Designing a minibinder against a DUF3221 domain-containing protein

The target is a DUF3221 domain-containing protein from Bacillaceae.

Target sequence: MKTWLVFIAAVWSVWLVGCSEPVGRYAIEGYVVRKEGGSILVVSSDPQDFRSTGGLKEFYNAILVSNAPARVNIGQKVQVWMDGGIAESYPGQGKAGKVLVVPSSPRDGASLSEEEAIRQALKQEESRLEQMIPVIRAVHYDKQADTWTIQIKDAHERTEFDVRIKDE

Starting binder sequence: SFKFYTVFLEGNKLIVNGKEHPIELPGTSGLKIKEVEDDNYRYIVHVFYNRSPDKPFSRLEVEVERLQ

Backbone model:
């Protein structure tokens, strides 16, 4: 905690100014996979390849974000701007400045939203997810089967599995 | 609530799920790989560090292996 300032895993050449304003650099875009006591765990679905510096082939950024707005829930995709620094940790740790919920695309024929399907998948697999940083790799709805498939990966290439959720 | 692993670097200590482990980070910059075990898991932590006064940084990459 002492030196969490300024040490962002800043391999990202972040979004440049030039958009409408308040656009600055979000620290992370990803799904909310845990929520506890005003904090959310946000995990990117987009891997970075750090092999050129001796690191992992698929690194998934993850940040435990305190002071998150109460409206933000498990299963939503969010963009997070930090208020202050991020700890030298994995997951990163820091305080929310701004949180934007990224709308999901509707799926024709689905009764559940993408958020609801992901939340059910994470709940269904809760004991399996113990001691993981889960990455939501893909979310698919099969209209003929009326079934969602949520592809979940351990953040570090060790385990990947599909979770099936009935659309009800 | 749920539990997920956490790893953070504080000085020359690597703190894994709240338990401290010494780590040597020689020189101004480098890559150190530290393996840490609890009863059920091995954590392979890659610590990329740069202590240069100009642009200091660190990045932690974690692999998790279930023990059999």
């Amino acid at each position: 905690m002492k030196t969490w300032l300024v040490f962002i895993a800043a391999v990202w050449s972040v979004w440049l100014v030039g958009c409408s304003e308040p656009v600055g650099r979000y620290a992370i875009e990803g799904y909310v996979v845990r929520k506890e006591g005003g904090s959310i765990l946000v995990v990117s679905s987009d891997p970075q390849d750090f092999r050129s510096t001796g690191g992992l082939k698929e690194f998934y950024n993850a940040i435990l974000v305190s002071n998150a707005p109460a409206r933000v829930n498990i299963g939503q995709k969010v963009q997070v701007w930090m208020d202050g620094g991020i700890a030298e940790s994995y997951p990163g740790q820091g305080k929310a400045g701004k949180v934007l919920v990224v709308p999901s695309s509707p799926r024709d024929g689905a009764s559940l939203s993408e958020e609801e399907a992901i939340r059910q998948a994470l709940k269904q697999e809760e004991s399996r997810l113990e001691q993981m940083i889960p990455v939501i790799r893909a979310v698919h709805y099969d209209k003929q089967a009326d079934t969602w498939t949520i592809q979940i990966k351990d953040a570090h290439e060790r385990t990947e599995f599909d979770v099936r959720i009935k659309d009800e | 609530s749920f539990k997920f692993y956490t790893v953070f670097l504080e000085g020359n200590k690597l703190i894994v799920n709240g338990k401290e482990h010494p780590i040597e980070l020689p020189g101004t910059s480098g890559l150190k790989i530290k393996e840490v075990e609890d009863d059920n898991y091995r954590y392979i932590v890659h610590v990329f560090y740069n202590r240069s006064p100009d642009k200091p940084f660190s990045r932690l990459e974690v692999e998790v292996e279930r023990l059999q």

All structures and effects on binding below are computed estimates, not measurements.

Once Tyr5Pro and Phe8Ile are introduced in round 1, the predicted interaction strengthens greatly. In the binder's N-terminal loop, Tyr5 rests on target Tyr90, Met132 and Ile133, whereas Pro5 meets target His156. Ile8, in the first strand, keeps the contact with target Ser89. Proline may usefully stiffen the loop, but neither substitution is tested alone. This variant becomes the current lead.

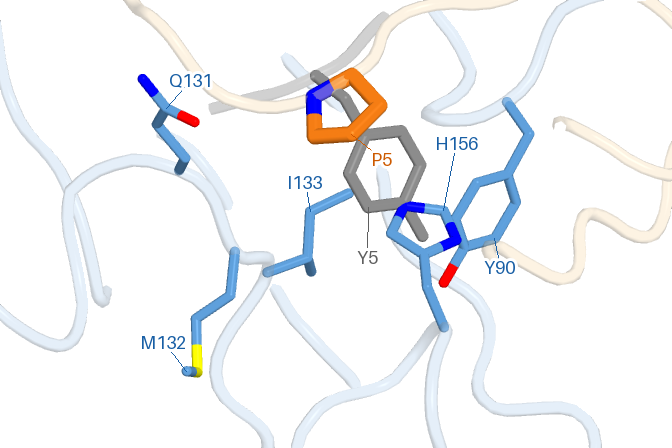
Tyr5Pro near target Tyr90, Met132, Ile133 and His156, with the old side chain gray, the new one orange and target residues blue. Each close-up shows one of several predicted models, with close polar atoms joined by dashes; the text goes by what most predictions agree on, which may be fewer bonds.

With Leu31Val in place in round 2, predicted binding stays about level. This fourth-strand position trades a glancing contact with target Gly54 for one with Thr53, so it probably contributes little either way. The current lead is unchanged.

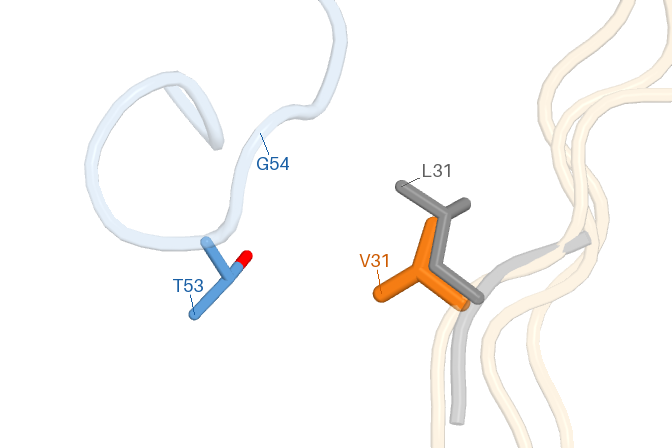
Leu31Val beside target Thr53 and Gly54.

For Pro5Gln with Glu61Tyr in round 3, predicted binding is far lower. In the current lead, Pro5 touches target His156, while Glu61, in the sixth strand, lies against target Phe50, Gly55, Leu56 and Phe59 and hydrogen-bonds to the Leu56 backbone. Neither new residue can be placed reliably, so contacts cannot explain the drop. Both are discarded.

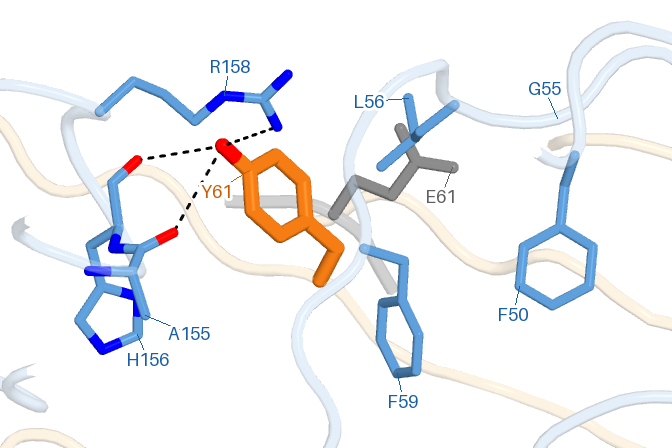
Glu61Tyr with target Phe50, Gly55, Leu56 and Phe59.

Round 4 puts Phe48Pro on the binder: computed binding is sharply down against the current lead. Phe48, in the fifth strand, only grazes target Thr53 and Gly55, and proline makes no consistent contact. With so little direct contact to lose, the likelier cause is a distorted strand, since proline restricts the backbone and lacks an amide hydrogen. It is not kept.

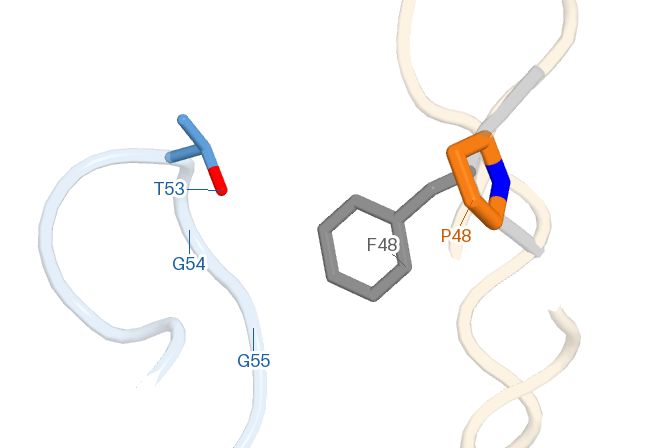
Phe48Pro near target Thr53, Gly54 and Gly55.

The round 5 variant, Ser1Arg with Phe2Val, is predicted to bind the target worse. Binder Ser1 and Phe2 both hydrogen-bond through their backbones to target Glu36, and the ring lies among target Arg34, Lys35, Glu36, Ser39 and Leu64. Their replacements merely brush target Glu130 and Gln131, suggesting that the binder's tip has left its site. The current lead stands.

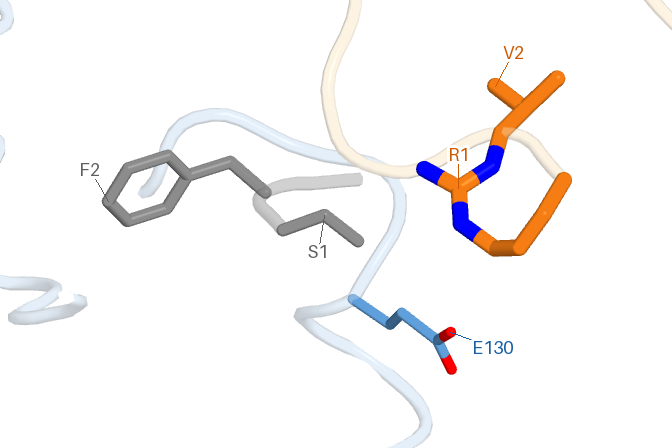
Ser1Arg and Phe2Val near target Glu130, with the old binder laid onto the new pose.

Once Phe4Ala is introduced in round 6, the modelled interaction weakens greatly. The loop residue Phe4 sits against a hydrophobic patch of target Leu41, Pro91 and Ile133. Alanine instead touches target Met132 and pairs its backbone with that of Glu130, while binder Ser1 and Phe2 lose contacts too. The ring apparently anchors the whole N-terminal segment, and it stays.

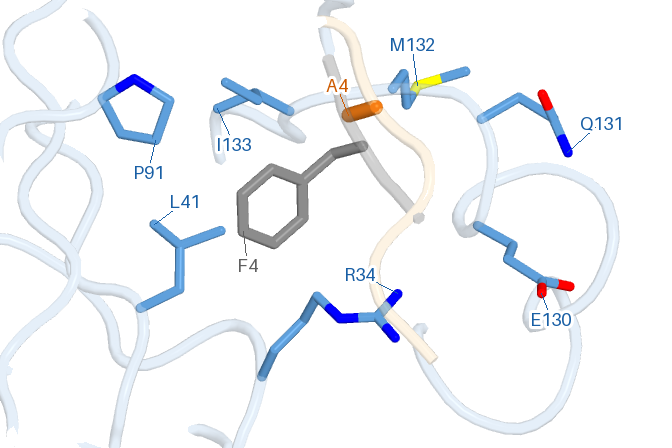
Phe4Ala with target Leu41, Pro91, Glu130, Met132 and Ile133.

With Phe48Val and Ser58Ala in place in round 7, predicted binding rises. Val48 has no lasting target contact, but unlike proline it suits a strand. In the sixth strand, Ala58 rests on target Glu88 as serine does, hydrogen-bonding to it through the backbone. The contacts do not explain the gain, nor show which substitution supplies it. Both join the current lead.

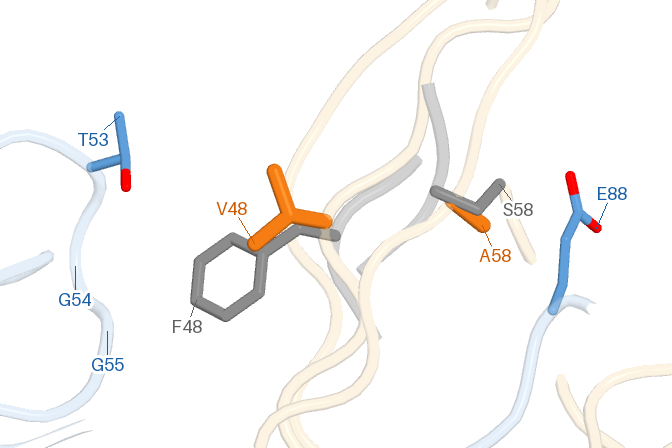
Phe48Val and Ser58Ala with target Thr53, Gly54, Gly55 and Glu88.

For Val62Tyr in round 8, predicted binding is lower. Both sixth-strand residues contact target Tyr90 and His156, and tyrosine adds hydrogen bonds to His156. However, binder Pro5 loses its contact with that histidine, and binder Val64 loses its backbone pairing with it. A bulky ring may cost its neighbors more than its own bonds repay. Val62 is retained.

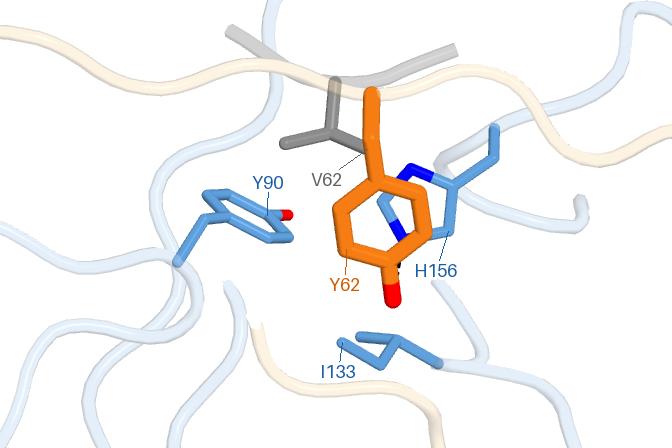
Val62Tyr beside target Tyr90, Ile133 and His156.

Round 9 puts Leu9Lys and Val62Ser on the binder: expected binding is far below the current lead's. In the first strand, Lys9 keeps leucine's backbone pairing with target Glu88 and adds a salt bridge. Ser62 exchanges valine's packing against target Tyr90 and His156 for a hydrogen bond to His156. Lost nonpolar contact is a plausible cause, though lysine may share the blame. Neither is kept.

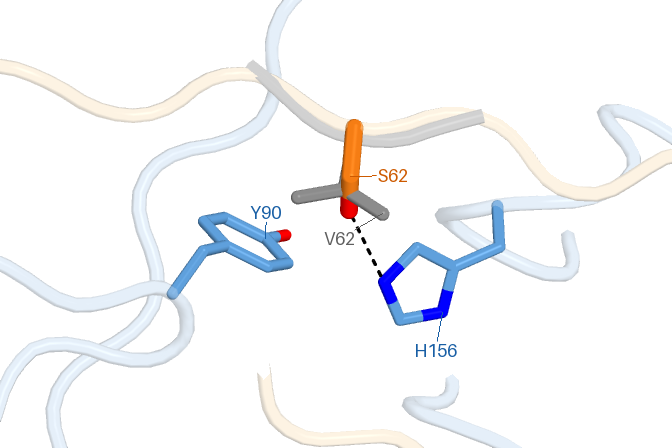
Val62Ser beside target Tyr90 and His156.

The round 10 variant, Phe2Leu with Val62Ser, is predicted to bind much worse. Leu2 still reaches target Arg34, Glu36 and Leu64 but misses Ser39, and Ser62 again replaces packing with a hydrogen bond. Two large drops sharing Val62Ser cast suspicion on serine, without isolating it. The current lead is unchanged.

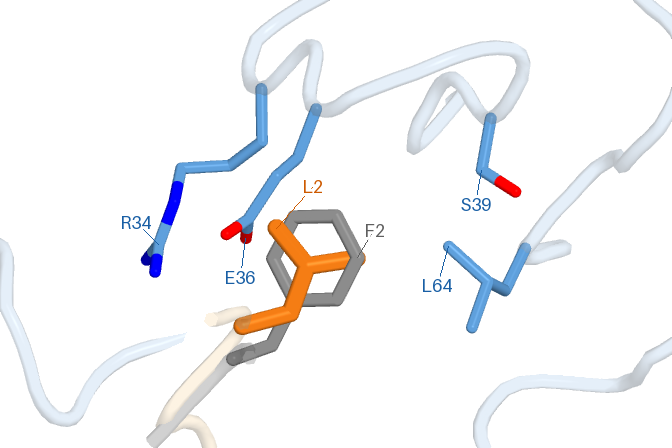
Phe2Leu among target Arg34, Glu36, Ser39 and Leu64.

Once Arg59Tyr is introduced in round 11, the computed interaction weakens greatly. At this sixth-strand position, both side chains lie against target Phe50 and Phe59, so the contacts leave the loss unexplained. Arginine's flexibility, or the attraction of its positive charge to aromatic rings, might matter. The binder keeps Arg59.

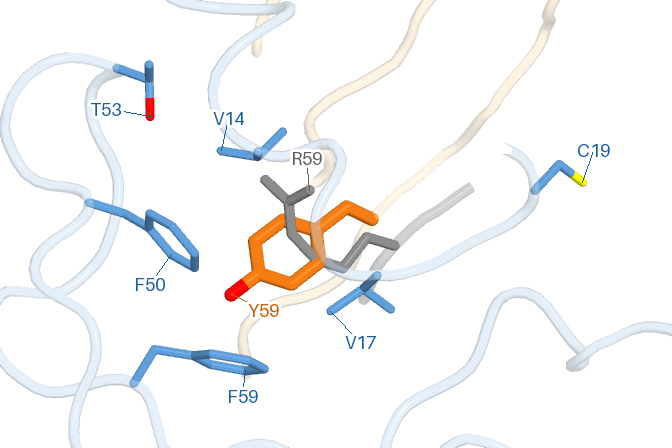
Arg59Tyr near target Phe50, Thr53 and Phe59.

With Val64Arg in place in round 12, predicted binding rises. Valine, further along the sixth strand, pairs its backbone with target His156 and touches His156 and Glu157. Arginine preserves all this, adding salt bridges to target Asp154 and Glu157 and a hydrogen bond to the Gln131 backbone. A long, positive side chain appears to complement this acidic patch, and Arg64 enters the current lead.

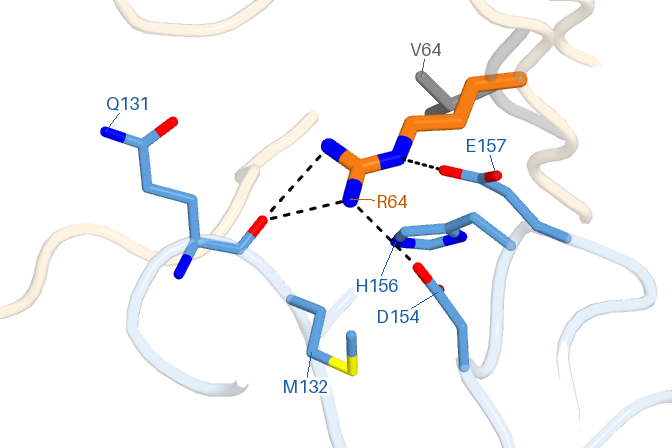
Val64Arg with target Gln131, Asp154, His156 and Glu157.

For Arg64Lys in round 13, predicted binding is about steady. Lysine reproduces arginine's contacts, including the salt bridges to target Asp154 and Glu157, which suggests that charge and reach matter more than the shape of the charged group. The current lead keeps arginine.

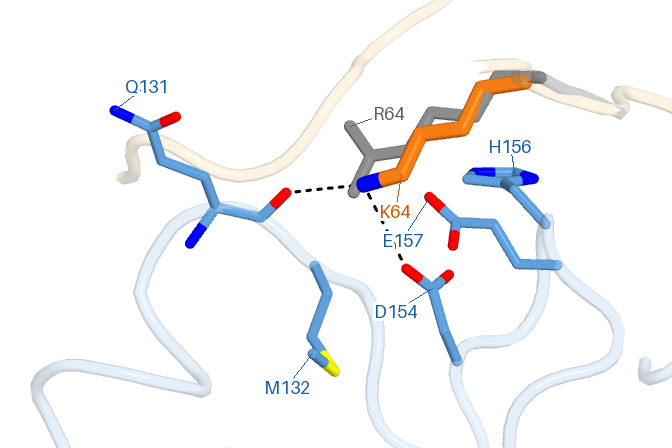
Arg64Lys with target Gln131, Asp154, His156 and Glu157.

Round 14 puts Thr6Trp and Arg59Leu on the binder: modelled binding is down against the current lead. The loop residue Thr6 only skims the target, whereas tryptophan covers target Leu64, Pro91 and Gln93. Binder Phe2 and Phe4 each lose some contacts, perhaps through crowding. Leu59 still meets target Phe50 and Phe59 but carries no charge. Either substitution could be responsible, and both are dropped.

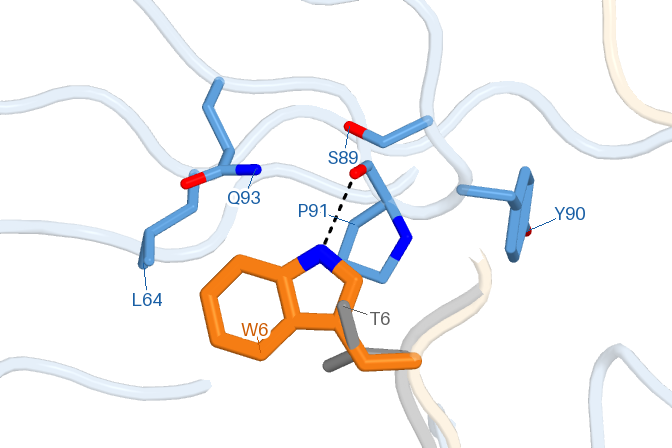
Thr6Trp near target Leu64, Pro91 and Gln93.

The round 15 variant, Lys3Tyr with Phe4Leu, is predicted to bind worse. Tyr3 leans on target Gln131 but forfeits lysine's salt bridge to target Glu130. Leu4 retains target Leu41, Leu64 and Pro91 while losing Arg34 and Ile133, so it seems to fill the ring's site only partly. The two effects cannot be separated, and the current lead stands.

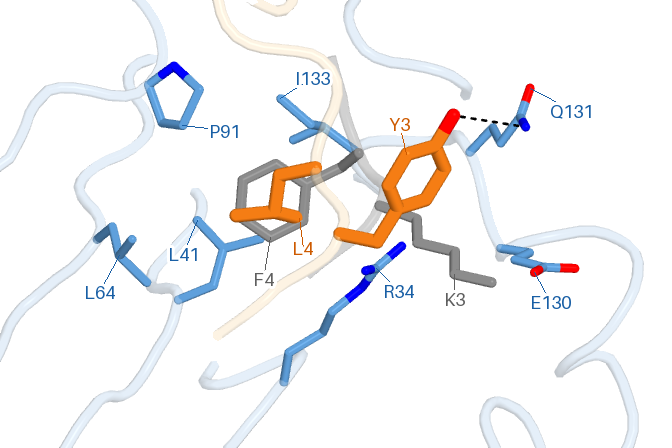
Lys3Tyr and Phe4Leu with target Arg34, Leu41, Pro91, Glu130 and Ile133.

Once Arg59Met and Arg64Leu are introduced in round 16, the predicted interaction weakens greatly. Binder Met59 holds target Phe50 but loses Phe59. Binder Leu64 touches only target His156, without arginine's salt bridges or hydrogen bonds. This fits a preference for positive charge at both positions, although each one's share is unknown. Both arginines stay.

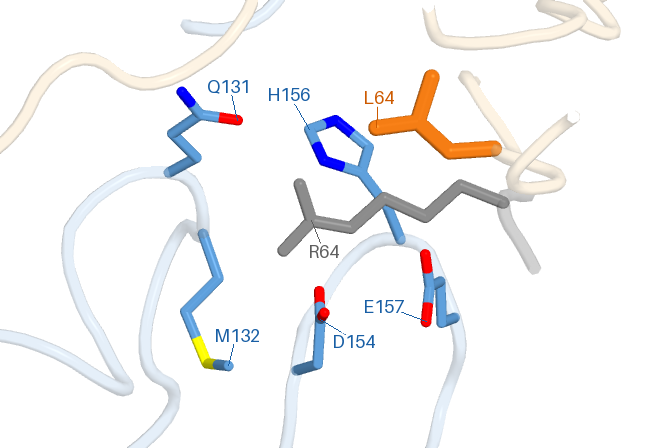
Arg64Leu with target Gln131, Asp154, His156 and Glu157.

With His46Tyr and Phe57Ser in place in round 17, predicted binding stays about level. In the fifth strand, histidine's hydrogen bond to the target Gly54 backbone gives way to tyrosine resting on target Gly55 and Leu56, possibly an even trade. Binder position 57, in the sixth strand, hardly reaches target Glu88 with either residue. Neither substitution is carried forward.

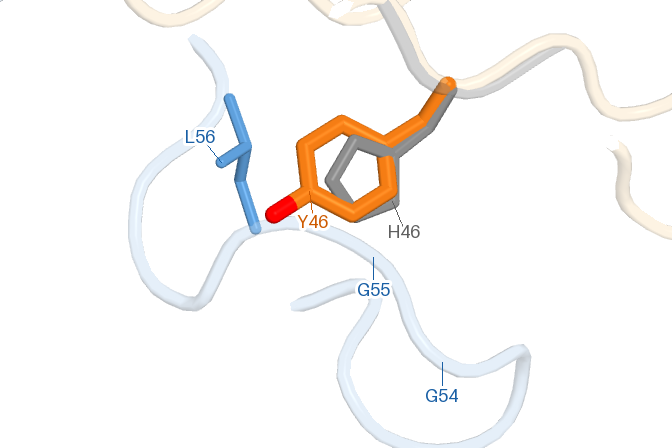
His46Tyr beside target Gly54, Gly55 and Leu56.

The highest-ranked variant is the one from round 12, predicted to bind far better than the start. It carries Tyr5Pro, Phe8Ile, Phe48Val, Ser58Ala and Val64Arg.

Final binder sequence: SFKFPTVILEGNKLIVNGKEHPIELPGTSGLKIKEVEDDNYRYIVHVVYNRSPDKPFARLEVERERLQ

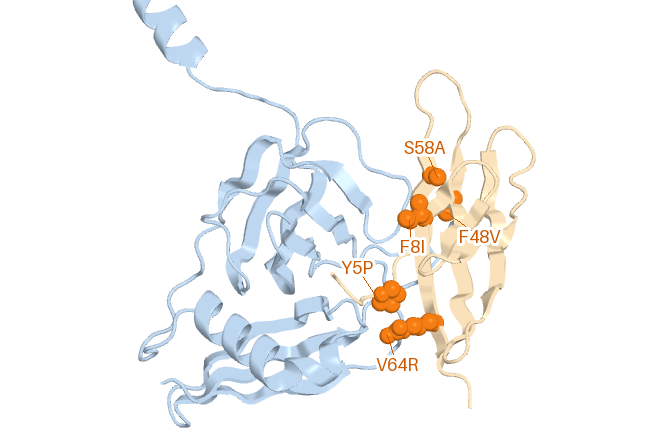
The final complex, with the target pale blue, the binder pale orange and side chains that differ from the start as orange spheres.

The predictions favor a binder that grips this target with its N-terminal loop and sixth strand, while binder Val7 and Leu9 pair backbones with target Tyr90 and Glu88. In the loop, they favor an aromatic ring at position 4 for the patch around target Leu41, Pro91 and Ile133. Phe2, Lys3 and Pro5 also appear preferred, though only on evidence from paired substitutions.

Along the sixth strand, they favor arginine at 59 against target Phe50 and Phe59, a compact nonpolar residue such as valine at 62, and arginine or lysine at 64 for target Asp154 and Glu157. Binder Glu61 is probably worth keeping, while peripheral positions 31, 46 and 57 tolerate the substitutions tried. The predictions argue against shrinking binder Phe4, putting proline in the strand at 48, or placing tyrosine at 59 or 62, and they suggest that a new hydrogen bond is a poor bargain when it displaces existing packing or backbone pairing.